The chemical problem at this site on the tail protein of Chloroflexi bacterium RBG_13_51_18 was how to fit helices against a mixed surface: strands rich in leucine, isoleucine and valine, with polar and charged residues among them and in the adjoining loops. Covering nonpolar surface generally pays, whereas taking water away from a charge carries a cost.

Target sequence: MKDVGMVRHIVPLLGPIQKTATFSTKGCKLSKFMSAMFLVLLGAMDTDSFVMTVQASADVNLGTPTALAFSYRLTAAAGTDTLGDLTAVAASGLTLAHATFDNKAVIVEVDGAELTDAKPYVGLTFTDPGNADAVIGVVALLKPRYPQATNDGALT

The starting design, an 84-residue minibinder that met the target with two helices: HDREEEREMMMEILQAMIVLNEQMMEVLDERIKKVARRLKKAKGKGGGKKRIKALKAREKRLKKQRKAAEKMKKQAEAALKKLQ

Folding the sequences together gives this model.
């Protein structure tokens, strides 16, 4: 099994906890990783919704963030063995309407190439549009970068 | 990019789904107990109809959420076993 470097690192970002206001996860530094997947487990948001954005930042707490476009897959409990179609989302974010997203999992995919050296941390921000009262959990799965080989100048 | 890499990615997702849903059920169990106590107290004091209705609705949504987490965990476990 020589390519074990492809095993993703599992990083808990937010254990399931009740959220009633705008919040962000911690950021994952993608300097050593090719990509991040965020597994977002959504409870019930009552009659409201969150808007979920992907934010890049210079710091782990996502200060002074820059929103990124991203892609996601929605998984129902019945579809956990088959990933849904990949759907593109603009930087303004994905509205997690309660009628569609309550009690679902969302898989967010972010390519590390979309981050700059100045803002290597990536995480999620959830905007609370009112009295939303949801239990939300987030885990990141980070794909390691392979070492770059210098083939033509190996002597150097 | 090969099928073994895709299989490994799916296994990683399923493992994370199992753990996260287990944690979700633990949190929901505690919250259901709290809402049930508040509902019983509100009924005992002759609480307002609006408050009782709100507490019943919240209890129902939490129980549904817990059931969905349990189902998602079981399906992820079955899918993971199939891939192993």
């Amino acid at each position: 099994m020589k390519d074990v470097g492809m095993v993703r690192h599992i990083v808990p970002l937010l254990g399931p906890i009740q959220k009633t206001a705008t919040f962000s996860t911690k950021g994952c530094k993608l300097s050593k990783f090719m990509s991040a997947m965020f597994l977002v487990l959504l409870g019930a948001m009552d009659t409201d919704s969150f808007v979920m954005t992907v934010q890049a930042s210079a710091d782990v707490n996502l200060g002074t963030p820059t929103a990124l476009a991203f892609s996601y897959r929605l998984t129902a409990a019945a579809g956990t063995d088959t990933l849904g179609d990949l759907t593109a989302v603009a930087a303004s974010g994905l509205t997690l309407a309660h009628a569609t997203f309550d009690n679902k999992a969302v898989i967010v995919e972010v390519d590390g190439a979309e981050l700059t050296d100045a803002k290597p941390y990536v995480g999620l921000t959830f905007t609370d549009p009112g009295n939303a009262d949801a239990v939300i959990g987030v885990v990141a799965l980070l794909k390691p970068r392979y070492p770059q080989a210098t083939n033509d100048g190996a002597l150097t | 990019h090969d099928r073994e890499e895709e299989r490994e990615m799916m296994m990683e997702i399923l493992q994370a789904m199992i753990v996260l849903n287990e944690q979700m059920m633990e949190v929901l169990d505690e919250r259901i107990k709290k809402v049930a106590r508040r509902l019983k107290k509100a009924k005992g004091k002759g609480g307002g109809k609006k408050r009782i209705k709100a507490l019943k609705a919240r209890e129902k949504r939490l129980k549904k959420q817990r059931k969905a987490a349990e189902k998602m965990k079981k399906q992820a476990e079955a899918a993971l076993k199939k891939l192993q």

Nothing here was measured, and both the structures and the changes in binding were computed. Each mutant was made from the incumbent, meaning the best design up to that point.

The mutant combining L20A, V27A and Q75M was predicted to bind more weakly than the starting design. Binder Leu20 had rested on target Pro16, Leu39, Leu41, Gly137 and Val139, binder Val27 on Pro16, and binder Gln75 had hydrogen-bonded to the backbone of target Ala78. The mutant could not be placed reliably, so its contacts were unknown. Loss of nonpolar bulk was a plausible cause, though no single substitution could be blamed.

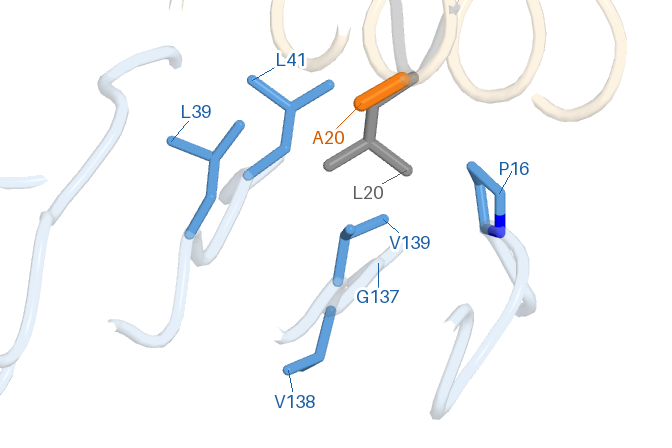
L20A laid onto the earlier pose, with the old side chain gray, the new one orange, and target residues including Leu39, Leu41 and Val139 blue. Throughout, dashed lines are the polar contacts of just the one model drawn; a bond that most other predictions lack is treated as absent in the text.

With M9L and K64L, the prediction was that the design probably bound more weakly. Binder Leu9 touched target Arg8 and Met37 just as methionine had, and position 64 had no lasting contact either way. Elsewhere, binder Met17 gained target Thr75 while binder Ala79 lost target Asp81. These contacts offered no clear explanation.

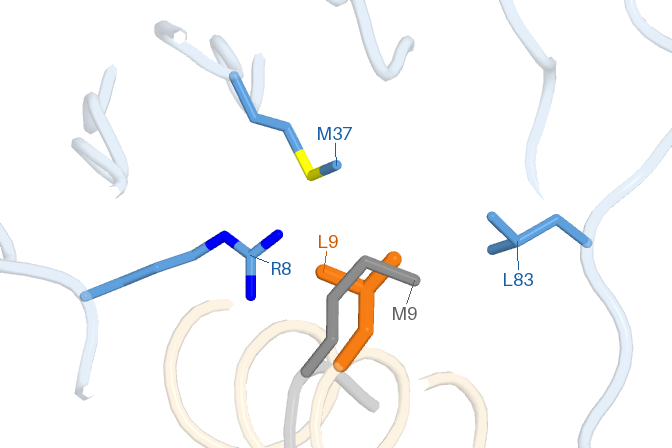
M9L beside target Arg8, Met37 and Leu83.

M72K alone gave a mutant predicted to bind more weakly. Met72, on the binder's second helix, had lain against target Leu41 and Lys104, and with lysine there no dependable pose emerged. A positive charge would presumably be uncomfortable between a leucine and another lysine.

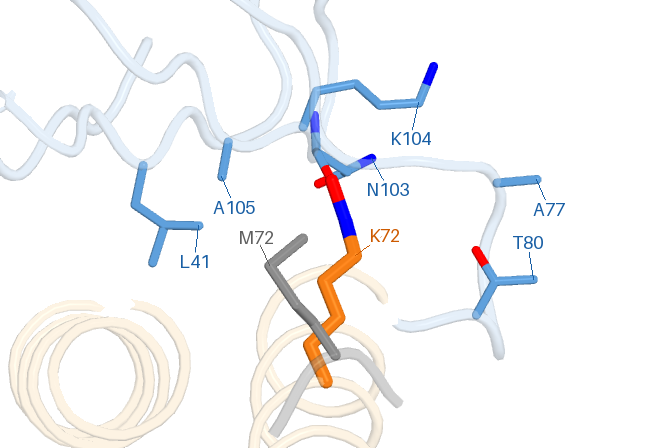
M72K with target Leu41, Asn103 and Lys104.

The R31I mutant was predicted to bind more tightly and became the incumbent. Arg31, on the binder's first helix, had hydrogen-bonded to target Gln18 and packed against it. Isoleucine gave that up and only grazed target Val135, but binder Leu28 now settled onto the same valine. The benefit may therefore have been indirect, with a compact side chain letting its neighbor pack better.

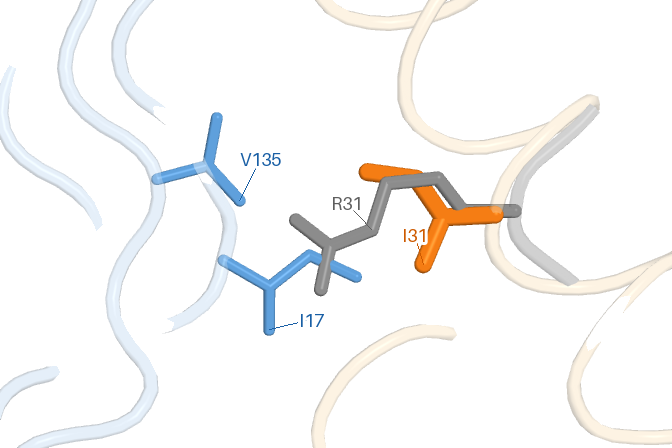
R31I near target Ile17 and Val135, with the old binder laid onto the new pose.

Adding M9L, L20M and E22T produced a design expected to bind more weakly. Binder Met20 reached target Val138 but lacked leucine's contact with Leu39, binder Leu9 added target Arg8 to Met37, and position 22 stayed off the interface. The pose shifted, and the salt bridge from binder Glu12 to target Arg8 disappeared. The effects of the substitutions could not be separated.

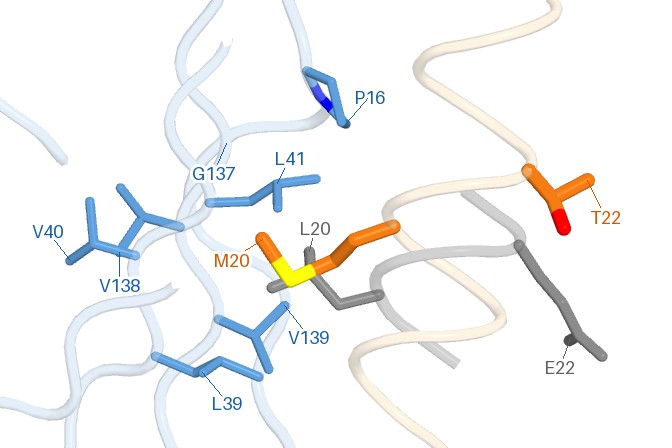
L20M and E22T, with target Leu39, Leu41, Val138 and Val139.

L20M came up again with L28Y and L62K, and this mutant was predicted to bind more tightly, so all three were carried forward. In a shifted pose, binder Met20 added target Val138 while keeping Leu39, Leu41, Gly137 and Val139. Binder Tyr28 covered target Val135 as leucine had, and binder Lys62 formed a salt bridge with target Asp46 from a previously unengaged position. Since L20M appeared in mutants with opposite outcomes, its companions or the resulting pose probably mattered.

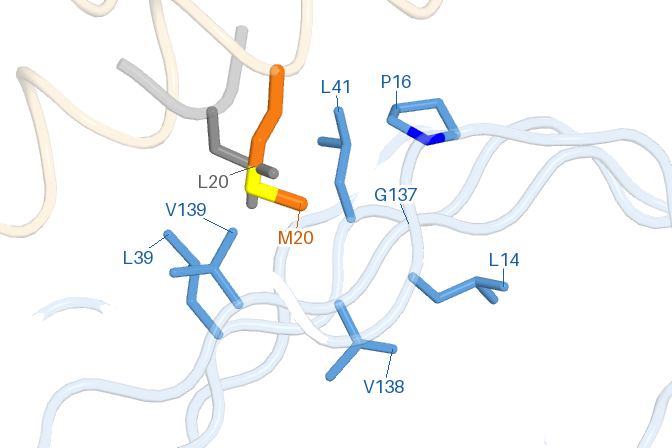
L20M among target Leu39, Leu41, Gly137, Val138 and Val139.

The Q23F mutant was computed to bind more weakly than this new incumbent. Both side chains lay against target Pro16, so the ring found no new partner. Meanwhile binder Ile13 lost target Leu39 and binder Lys62 lost its salt bridge, suggesting that the added bulk disturbed the fit elsewhere.

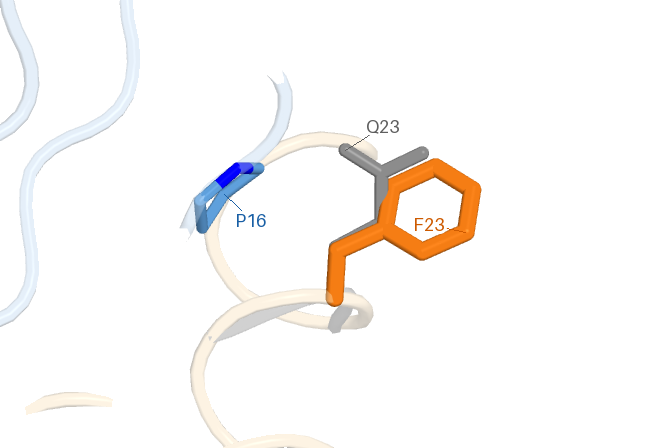
Q23F next to target Pro16.

R61M also left the binder predicted to bind more weakly. Arg61, on its second helix, had paired with target Asp46, whereas methionine made no persistent contact. The hydrogen bond from binder Gln65 to Asp46 went as well. This acidic spot seemed to prefer a charged or polar partner.

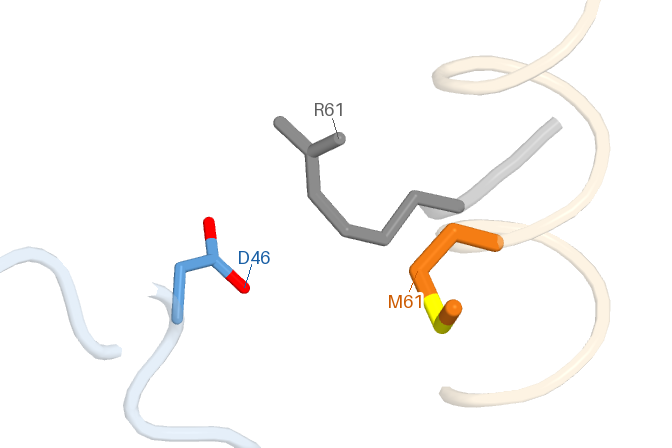
R61M and target Asp46.

With M20A, the design was predicted to bind far more weakly. Binder Met20 had spanned target Leu39, Leu41 and the stretch from Gly137 to Val139, but alanine reached only Leu41. Binder Ile13 and Met17 also lost packing partners. Because glycine has no side chain, target Gly137 probably left a hollow that a long nonpolar residue could fill and a methyl group could not.

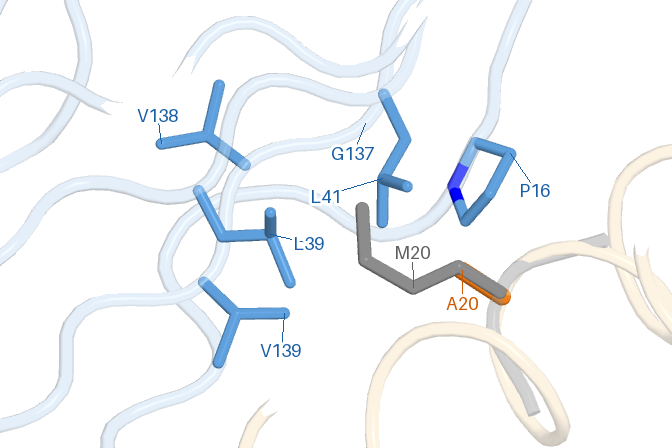
M20A facing target Leu39, Leu41, Gly137 and Val139.

The mutant carrying E12Q and A16L was predicted to bind more tightly and took over as incumbent. Binder Ala16 had scarcely reached target Leu39, while leucine nestled against Ile10, Leu39, Val139 and Leu141. Binder Gln12 gave up the glutamate's salt bridge to target Arg8 and made only glancing contacts. The extra nonpolar burial was the likelier source of the gain, although neither substitution was tested alone.

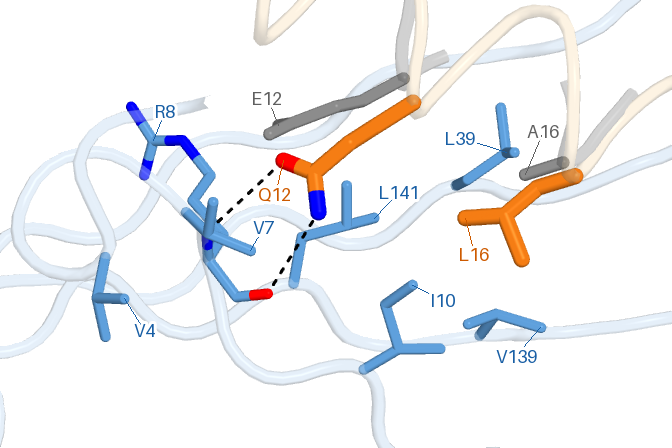
E12Q and A16L with target Arg8, Ile10, Leu39, Val139 and Leu141.

Together, I13M, L16M and M17Y yielded a mutant expected to bind more weakly. All three original binder residues had touched target Leu39, and none of their replacements did. Met13 picked up target Met37, and Tyr17 target Leu41 and Thr80, but Met16 also lost target Leu141. Uncovering Leu39 was a reasonable explanation for the group's result, and a reminder that hydrophobic side chains differ in shape.

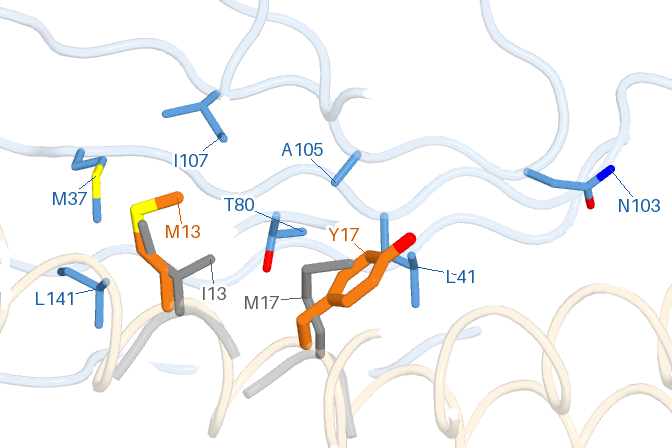
I13M and M17Y near target Met37, Leu41, Thr80, Ala105 and Ile107.

Q75F left predicted binding about the same, and the incumbent stayed. Binder Gln75 had leaned on target Ala78, and phenylalanine leaned on Gly79 instead, apparently an even trade along that stretch.

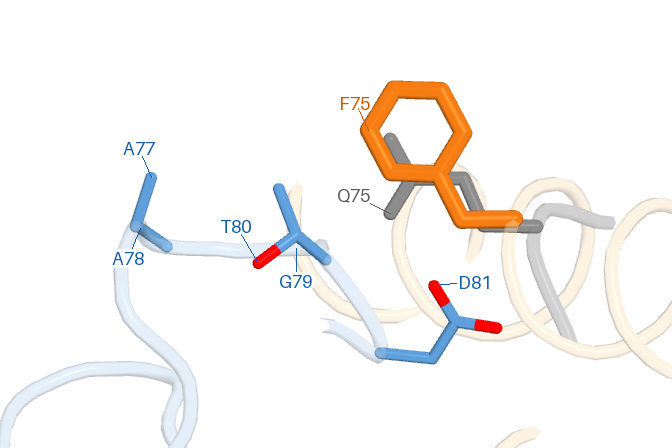
Q75F alongside target Ala78, Gly79 and Thr80.

The N21F mutant was likewise predicted to bind about as tightly as the incumbent and was not kept. Either side chain touched target Leu41. Binder Arg61 gained a salt bridge to target Asp133 while binder Glu5 lost its own to target Lys143, and such scattered changes may have cancelled out.

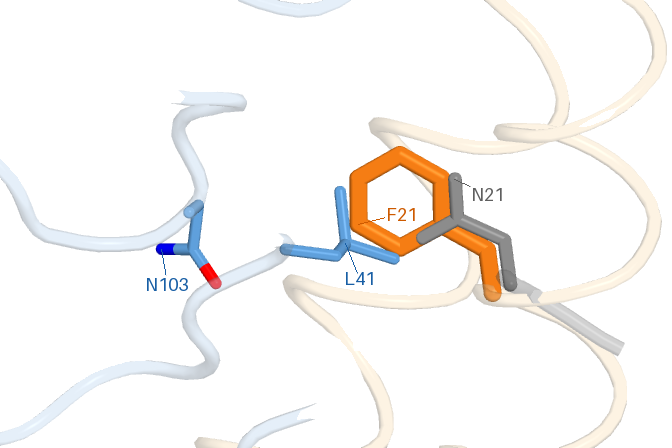
N21F with target Leu41 and Asn103.

Pairing E5Q with Q75M made no appreciable difference to computed binding, so neither was retained. Binder Gln5 exchanged the salt bridge to target Lys143 for packing against target Met6, and binder position 75 again moved from target Ala78 to Gly79. That salt bridge appeared dispensable, at least in this combination.

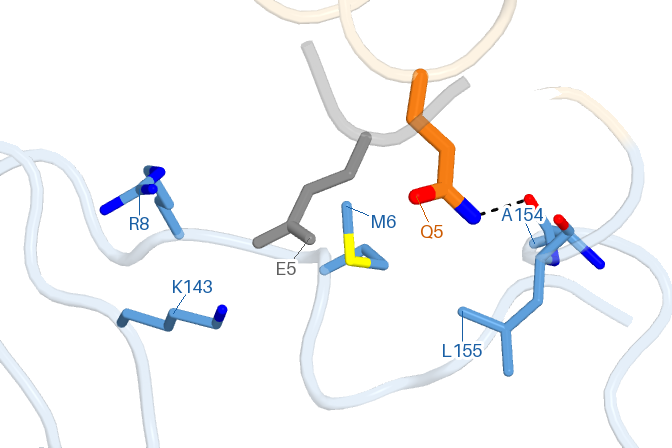
E5Q near target Met6, Arg8 and Lys143.

For M72S, predicted binding was essentially unchanged, and methionine stayed. Binder Met72 had contacted target Leu41, Asn103 and Lys104, while serine just brushed Asn103. Although the background had changed since M72K, this tolerance suggested that the earlier penalty came more from introducing lysine than from removing methionine.

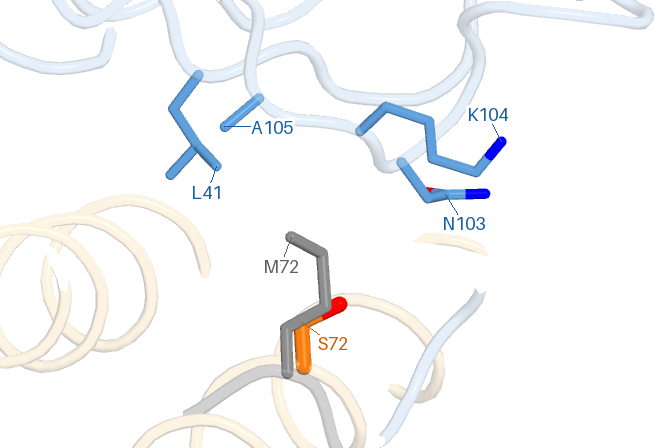
M72S beside target Leu41, Asn103 and Lys104.

The combination of M9H, I31V and R58L was predicted to bind more weakly. Binder His9 kept target Met37 and gained a hydrogen bond to target Arg8. However, binder Val31 hardly reached target Gln18, on which Ile31 rested in the incumbent, and binder Leu58 lost the arginine's salt bridge to target Asp133. Those losses may have outweighed the new bond, though histidine itself could also have contributed.

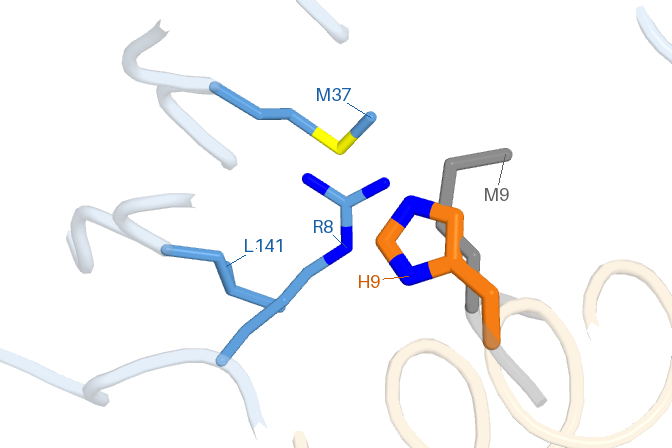
M9H with target Arg8, Met37 and Leu141.

The Y28K mutant was predicted to bind far more weakly. Binder Lys28 still touched target Val135, as tyrosine had, while binder Ile31 lost target Gln18 and binder Met72 lost target Lys104. The contacts alone did not account for so large a drop. Leucine and tyrosine had both been accommodated here, so the likely cost was holding a charge against a nonpolar patch.

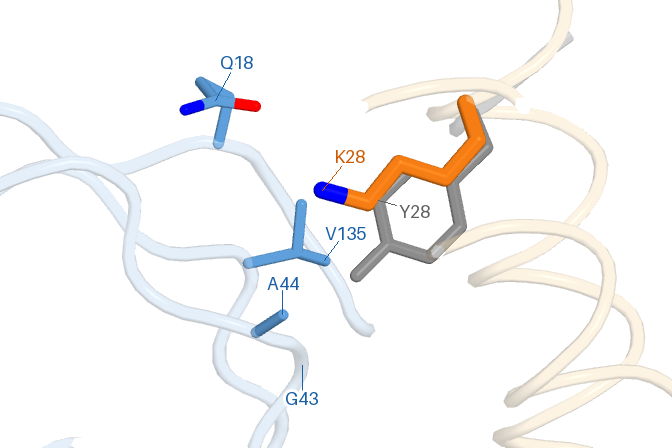
Y28K near target Gln18, Gly43, Ala44 and Val135.

The best design overall carried E12Q, A16L, L20M, L28Y, R31I and L62K. It was predicted to bind far more tightly than the starting design, and its interface was modelled with confidence.

Final sequence: HDREEEREMMMQILQLMIVMNEQMMEVYDEIIKKVARRLKKAKGKGGGKKRIKALKAREKRKKKQRKAAEKMKKQAEAALKKLQ

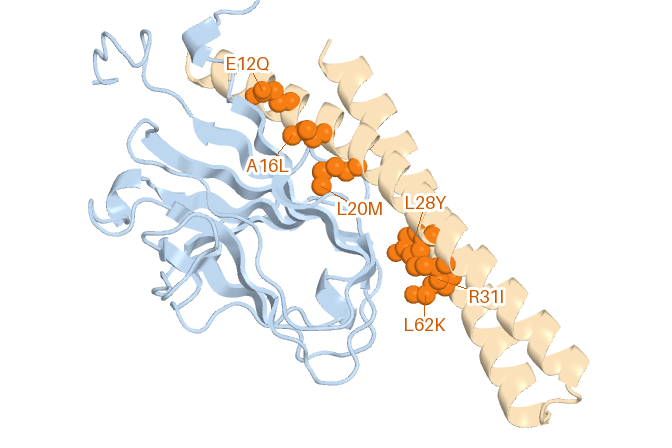
The whole final complex, with the target pale blue, the binder pale orange and the side chains that differ from the start as orange spheres.

What the predictions favored was a continuous nonpolar face on the binder's first helix, laid across the target's strands. Position 20 needed a long hydrophobic side chain, methionine or leucine, over target Gly137 and its neighbors. Binder Ile13, Leu16 and Met17 worked as a set around target Leu39, with Leu16 extending to target Ile10 and Leu141. Farther along, position 28 suited an uncharged, bulky residue such as tyrosine on target Val135, and position 31 did better with isoleucine than arginine.

On the second helix, the predictions favored keeping basic residues at 58, 61 and 62, facing target Asp46 and Asp133, although the pairings varied between models and only Arg61 was tested alone. Binder positions 5, 21 and 75 tolerated the substitutions in the neutral mutants without gaining from them, and 72 accepted serine. The things to avoid were alanine at 20, lysine at 28 or 72, phenylalanine at 23, removing the charge at 61, and combinations that drew the first helix's side chains away from target Leu39.